Nanobody variants against a staphylococcal DUF1381 protein

The target is a DUF1381 domain-containing protein from Staphylococcus.

Target sequence: MAKEVIGRNERVILVQVNTKTGDERALYKDDYGGGFQPTTNVAAATDFETKEKADKLAEMLNMLYSMTGNVFKAHSVSEVVERKFLDKELTDNVEKENETTERDTNS

Starting nanobody, numbered sequentially along the chain: QLQLVESGGGLVQAGGSLRLSCTASGSTYGMGWFRQGPGKEREFVAVINWSSGDTYYVDSVKGRFTISRDNAKNTLYLQMNSLKSEDTAVYYCAAARQRGGKSYLYWGKGTRVTVSS

Modelled complex:
């Protein structure tokens, strides 16, 4: 997925909400410890690709949370990240689309 | 961090019984069982509420499976009776540990159960 930095990227992640405090944490799959762990580093969150896939896992997690005395809930969340050059010359070239802009801007 | 070690899996004939165990390396607030059959996604099997002691089971195992816990041993059990071929799966123990206003969810490596006809 990490082909380019500039542009628009979308993914579907899970967020754990503490319903008593309102605190939010993204969830990532920990390959070494197993399961899903809370983080404030949203970039590390597992990408579920679709709402349907995220919701299936959220349902399983929420069953465990509700039955283990915790007040946490997992929610599927759409994440959109858009990055643009701040240099007006480069921004103008990108907006013109696919015209030979890279040839004009060697830094 | 928290480690979960499942045991008790094996090969059993349909109609038979098997008891799974899961030992946690430290204290937890709740534990449950999940399973993943061949070519399928991981699914919920049973969970026990730490505070109330209430249990909940997926419909397909109600009346056949019993979840229980031994607090002194930090051990979760799954008694599986009247086993069917569709119960064939890797069974995973899961545990929640609450710390610092967050919930950490851990999974074991799983124990394989094969039910032959």
């Amino acid at each position: 997925m990490a082909k380019e930095v500039i542009g628009r990227n979308e993914r579907v992640i899970l967020v754990q909400v503490n319903t008593k405090t309102g605190d939010e944490r993204a969830l990532y799959k920990d390959d070494y410890g197993g399961g899903f762990q809370p983080t404030t580093n949203v970039a590390a969150a597992t990408d579920f690709e679709t709402k349907e896939k995220a919701d299936k896992l959220a349902e399983m997690l929420n069953m465990l949370y509700s039955m283990t005395g915790n007040v946490f809930k997992a929610h599927s969340v759409s994440e959109v990240v858009e990055r643009k050059f701040l240099d007006k010359e480069l921004t103008d070239n990108v907006e013109k689309e696919n015209e030979t802009t890279e040839r004009d801007t060697n830094s | 961090q928290l480690q979960l070690v499942e045991s008790g899996g094996g090969l059993v004939q349909a109609g038979g019984s098997l008891r799974l165990s899961c030992t946690a390396s430290g204290s937890t607030y709740g534990m449950g069982w999940f399973r993943q059959g061949p070519g399928k996604e991981r699914e919920f099997v049973a969970v026990i509420n730490w505070s109330s002691g209430d249990t909940y089971y997926v419909d397909s195992v109600k009346g056949r499976f019993t979840i229980s816990r031994d607090n002194a041993k930090n051990t979760l059990y799954l008694q599986m009776n009247s086993l069917k071929s569709e119960d064939t799966a890797v069974y995973y123990c899961a545990a929640a540990r609450q710390r610092g206003g967050k919930s950490y969810l851990y999974w074991g490596k799983g124990t394989r159960v094969t039910v032959s006809s």

All structures and outcomes here are computed predictions, and none has been tested by experiment.

What happens when the starting nanobody, the first reference, takes N49S and S103Q together? Its N49 touches target M67 and hydrogen-bonds to that residue's backbone, while its S103 lies against target Y65 and F72 and makes a backbone hydrogen bond to Q16. Predicted binding is much weaker, and the reference stays. The variant has no reliable pose, and this step alone cannot separate the two changes.

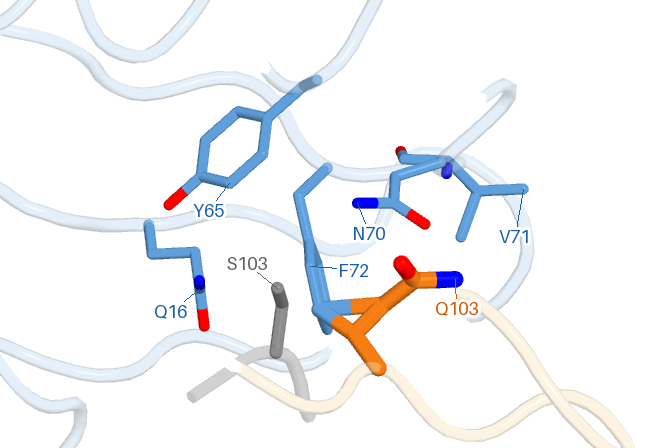
S103Q near target Q16, Y65 and F72, with the old side chain gray, the new one orange and target residues blue. The close-ups each come from a single predicted structure, whose polar contacts are dashed; the text counts only contacts that most of the models share.

How does the nanobody fare with L105Y? The leucine rests on target F36 and L61, and its backbone hydrogen-bonds to F36 and Q37. The change is predicted to be very harmful and is dropped. No dependable pose emerges, but tyrosine may push a polar hydroxyl into a greasy site that offers it no partner.

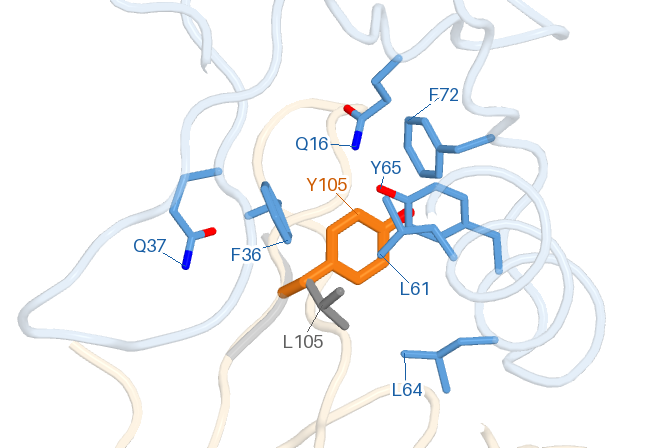
L105Y, overlaid on the reference pose, among target F36, Q37, L61 and L64.

What does N49S do alone, given the asparagine's contact and hydrogen bond with target M67? It is predicted to be harmless but no real help, so the reference keeps N49. Serine still touches M67 without the bond, suggesting that a small polar residue can serve here. This points to S103Q as the main problem in the first step.

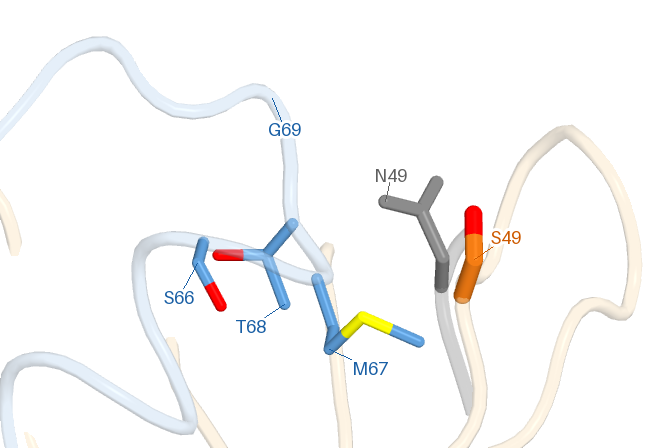
N49S beside target S66, M67, T68 and G69.

What follows from pairing Y104E with L105G? Nanobody Y104 lies along target Q37 and P38, while L105 contacts target F36 and L61 and bonds to the F36–Q37 strand. By the model, this variant is far less likely to bind, and neither change is kept. Its placement is uncertain. Losing two large side chains probably strips away buried surface, though the share of each is unknown.

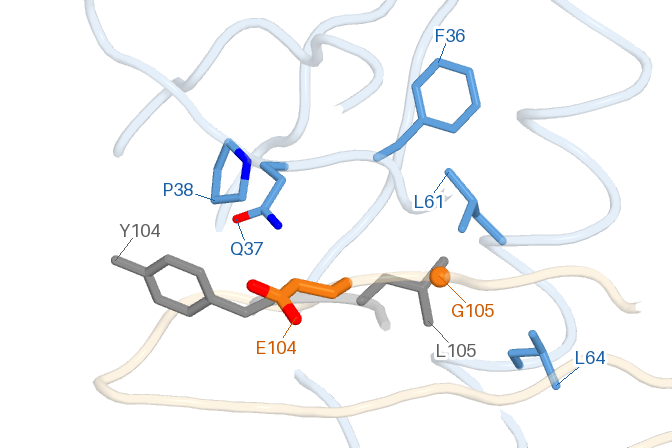
Y104E and L105G with target F36, Q37, P38 and L61.

What is the effect of G101Q, where the nanobody's glycine makes a backbone hydrogen bond to target N18? Predicted binding is weaker, so the reference stands. Without a trustworthy pose, contacts cannot explain the result. A flexible, polar glutamine may simply find nothing here to repay the cost of holding it in place.

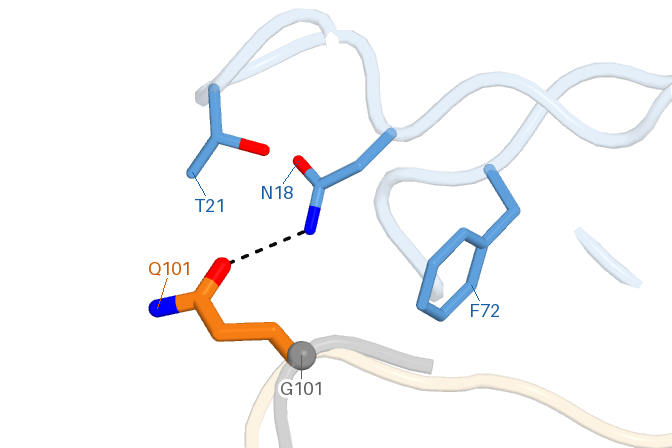
G101Q near target N18, T21 and F72.

Nanobody V47 sits against M63, L64 and M67 on a target helix, so what does V47Y do? It is predicted to impair binding severely, and valine remains. The model cannot place the variant with confidence. A long aromatic side chain plausibly overfills the space against the helix.

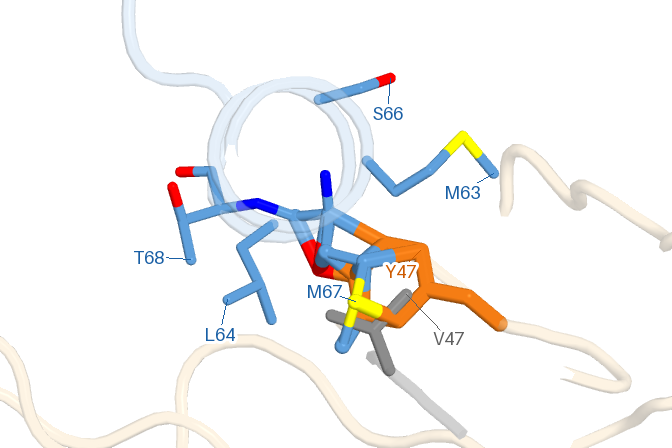
V47Y facing target M63, L64 and M67.

What comes of Y104V, which replaces the nanobody ring lying on target Q37 and P38? This step is predicted to be harmful and is set aside. No clear pose results, but short, branched valine probably cannot cover the strand as a flat ring does. Aromatic rings often stack well on proline.

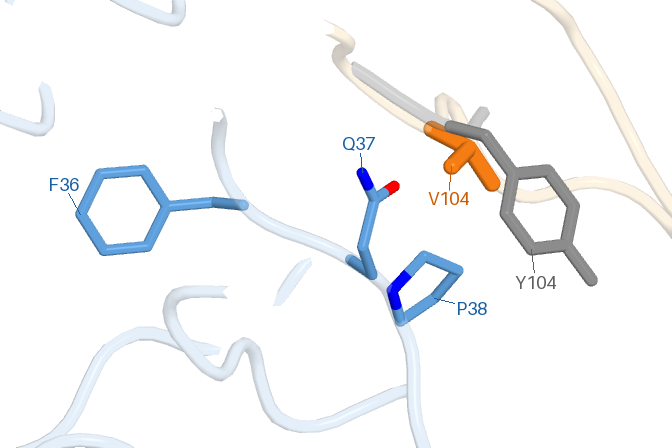
Y104V, superimposed on the reference pose, beside target F36, Q37 and P38.

How does the interface respond to K102E? The nanobody's lysine touches target P38 and R25, with its charge near the arginine's. Predicted binding is stronger, and this variant becomes the reference. Glutamate keeps both contacts and forms a salt bridge with R25, while nanobody A96 now meets target L64. Turning repulsion into attraction is the likely source of the gain.

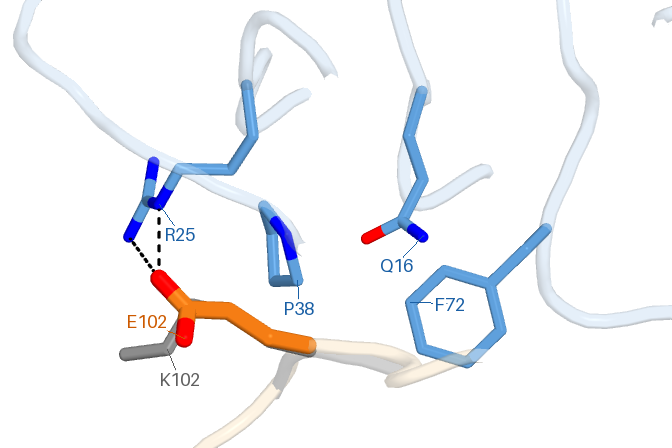
K102E with target Q16, R25, P38 and F72.

What if the new reference takes V47I and Y106S? Its V47 contacts target L64 and M67, whereas its Y106 only grazes target G35 and Q37. The modelled interface deteriorates sharply, and both changes are discarded. The pose is unresolved. Isoleucine might crowd the helix, or serine might remove support for the nanobody's binding loop, and the pair does not distinguish these possibilities.

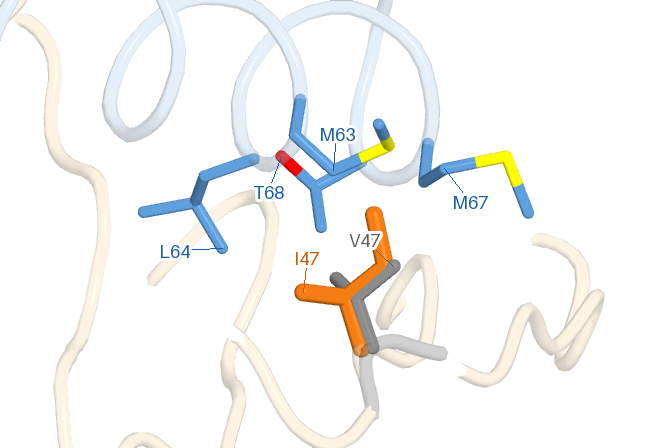
V47I, laid over the reference pose, near target M63, L64 and M67.

What does the added methyl group of S103T do? In the reference, the serine touches target F72 and its backbone bonds to target Q16. Predicted binding is far weaker, so serine stays. There is no firm pose to inspect, but together with the earlier glutamine variant, this suggests a space too tight for extra bulk.

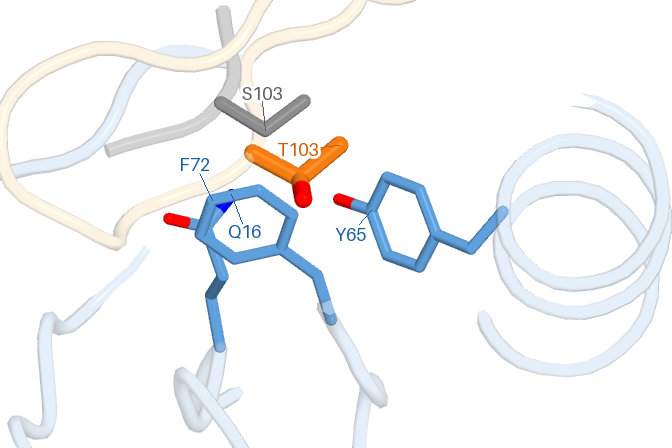
S103T, overlaid on the reference pose, with target Q16, Y65 and F72.

How does Y106Q turn out, given that this nanobody tyrosine only brushes target G35 and Q37? The change is predicted to be very harmful and is not retained. The variant lacks a settled pose, and the old contacts are too slight to explain the loss. The ring may help shape the binding loop, in which case Y106S could have mattered in the earlier pair.

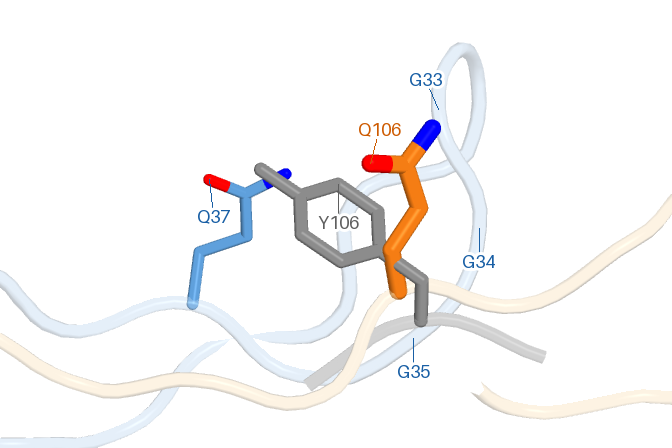
Y106Q beside target G33, G34, G35 and Q37.

What results from combining A94M and L105F? Nanobody A94 has no consistent target contact, while L105 rests on target F36 and L61 and makes backbone bonds to F36 and Q37. The modelled interface improves greatly, and both changes join E102 in the reference. F105 preserves the leucine's interactions and also reaches target L64, while M94 skims target M60. Nanobody Q98 gains a hydrogen bond to target N70 and nanobody W107 meets target F36, although nanobody R42 nears the like charge of target K29. Fuller hydrophobic packing, without tyrosine's hydroxyl, is a plausible reason, but neither change can be credited alone.

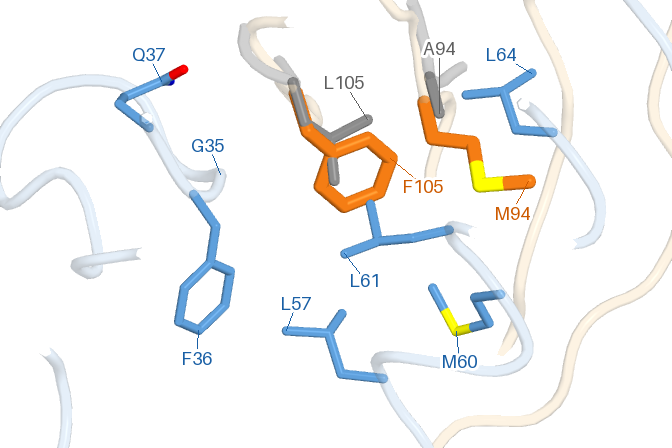
A94M and L105F among target F36, M60, L61 and L64.

What does S103E do in this setting, where the serine lies against target Y65 and F72 and bonds through its backbone to Q16? The model makes this variant much less likely to bind, and the reference holds. No reliable pose is found. Glutamine, threonine and glutamate are all larger than serine, so crowding is a likely common cause, perhaps compounded here by burying a charge.

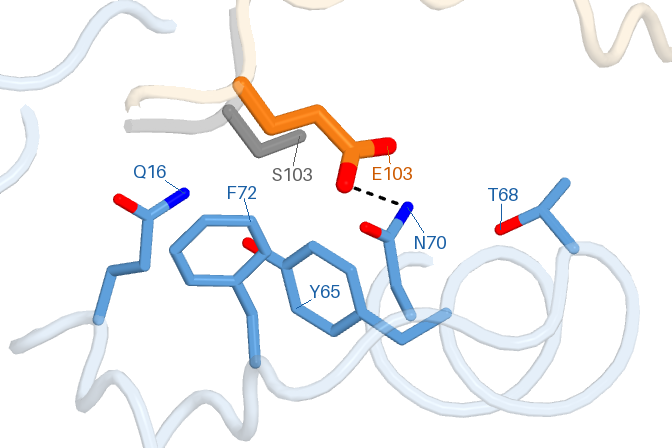
S103E near target Q16, Y65 and F72.

Nanobody N49 now hydrogen-bonds to the backbones of target M67 and T68 and leans on T68, so what happens with N49A? Predicted binding weakens greatly, and asparagine is kept. Alanine scarcely reaches either residue. Nanobody F105 picks up target Y65, but nanobody A96 and Q98 lose their links to target L64 and N70. Since serine was tolerated in an earlier reference, polarity may matter more than any one bond.

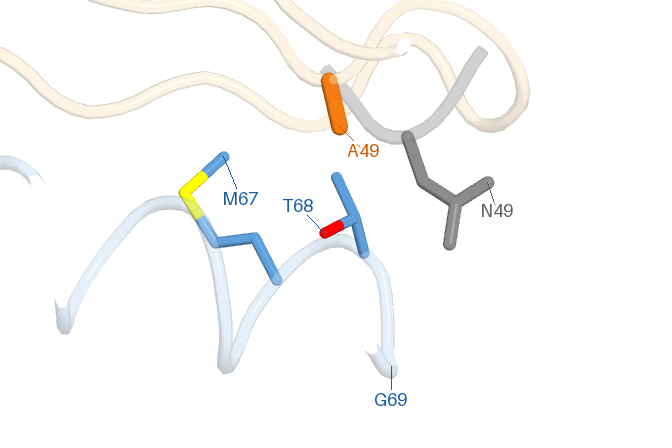
N49A beside target M67, T68 and G69.

What about two aromatic swaps, Y29F and Y106W? Nanobody Y29 contacts target T68 and N70, and nanobody Y106 rests on target Q37. Together they are predicted to impair binding heavily, and neither is carried forward. F29 adds target Y65, which also bonds to nanobody S103, while W106 only brushes target G33, G34, G35 and Q37. Nanobody A96 loses target L64, and nanobody Q98 its bond to target N70. The bulkier tryptophan may shift the loop, though its effect is not isolated.

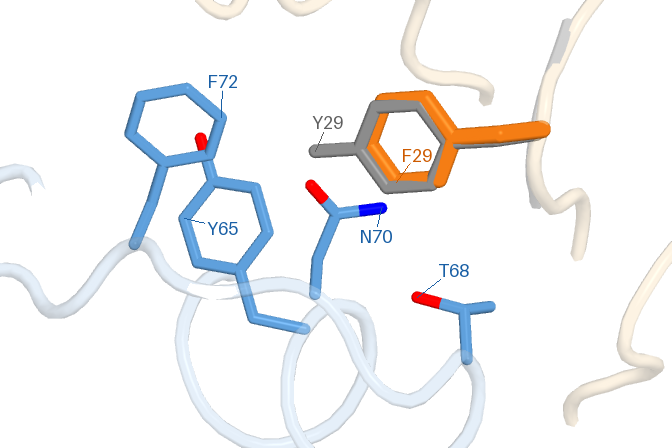
Y29F with target Y65, T68, N70 and F72.

How does G101H compare with the glycine, whose backbone bonds to target N18? It is predicted to be helpful and enters the reference. Histidine retains that bond and adds contact with target T21. Other contacts shift both ways: nanobody M94 gains target L64, for example, while nanobody Y56 loses target M67. The compact ring may settle against the T21 loop in a way flexible glutamine could not, although the two were tried in different references.

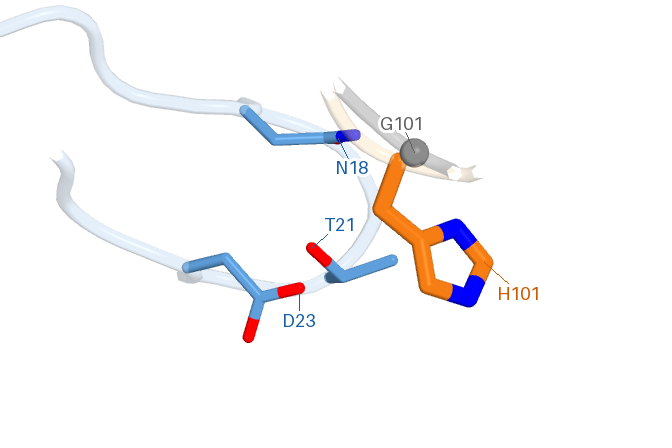
G101H near target N18, T21 and D23.

What does N49V bring, in place of an asparagine that touches target M67 and bonds to its backbone? Predicted binding is much weaker, leaving the reference unchanged. Valine lies against target T68 and makes no hydrogen bond, while nanobody Y29 and Y56 regain target N70 and M67, respectively. As with alanine, a nonpolar side chain seems poorly suited to the exposed backbone at this helix end.

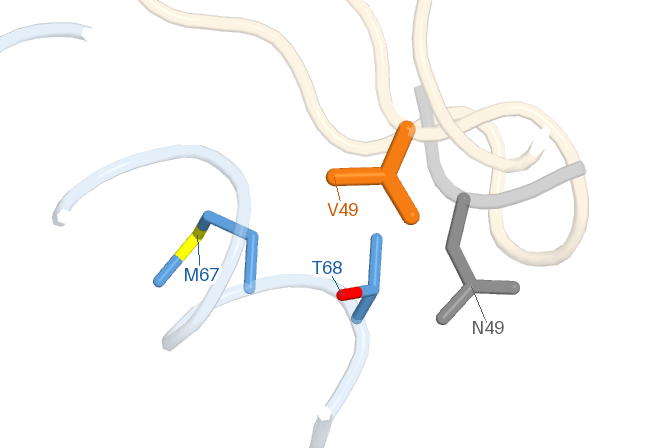
N49V beside target M67 and T68.

What happens when Y29S accompanies E102V? Nanobody Y29 covers target Y65, M67 and T68, while nanobody E102 touches target P38 and forms a salt bridge with R25. The pair is predicted to impair binding and is not adopted. S29 reaches only T68, V102 touches R25 and P38 without the salt bridge, and nanobody S103 loses target Y65. Reduced packing and lost charge pairing could each contribute.

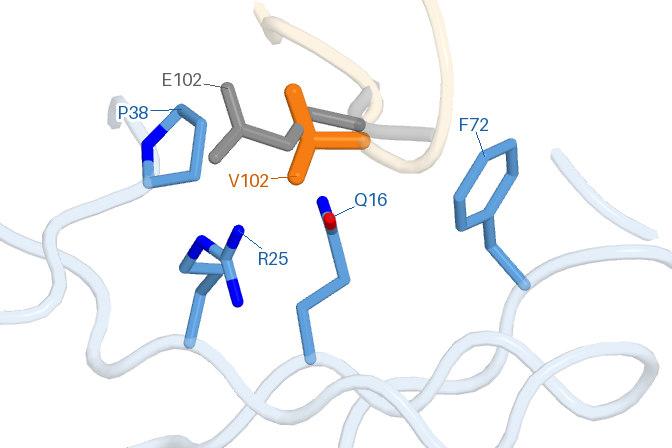
E102V with target Q16, R25, P38 and F72.

The best design overall carries A94M, G101H, K102E and L105F, and its predicted binding is far stronger than that of the start.

Final nanobody: QLQLVESGGGLVQAGGSLRLSCTASGSTYGMGWFRQGPGKEREFVAVINWSSGDTYYVDSVKGRFTISRDNAKNTLYLQMNSLKSEDTAVYYCMAARQRGHESYFYWGKGTRVTVSS

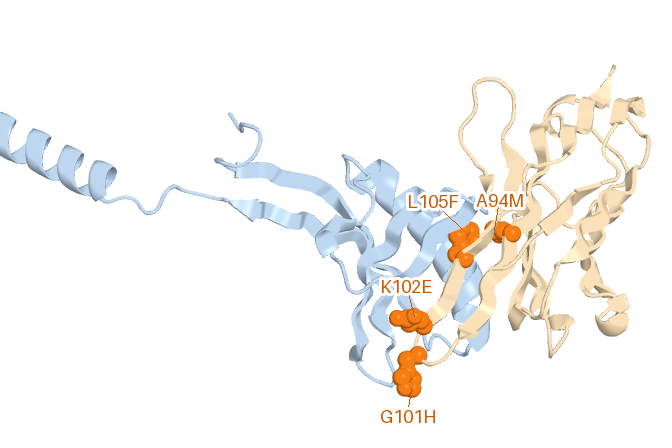
The whole final complex, with the target pale blue, the nanobody pale orange and side chains that differ from the start as orange spheres.

The predictions favor a binder whose residues 101 to 107 carry the interface, with backbone hydrogen bonds to target Q16, N18, F36 and Q37. In that stretch they favor histidine at 101 against target T21, an acid at 102 facing target R25, a small serine at 103, and tyrosines at 104 and 106 along target Q37. Phenylalanine at 105, together with methionine at 94, suits the hydrophobic patch around target F36, L61 and L64. Beside the target helix bearing M67, they favor a compact valine at binder position 47 and a polar residue, asparagine or possibly serine, at 49. Binder Y29 also covers this helix, though it was never varied alone.

In the binder, the predictions argue against glutamine at 101, a positive charge at 102, added bulk at 103, loss of the rings at 104 or 106, tyrosine at 47 or 105, and nonpolar side chains at 49.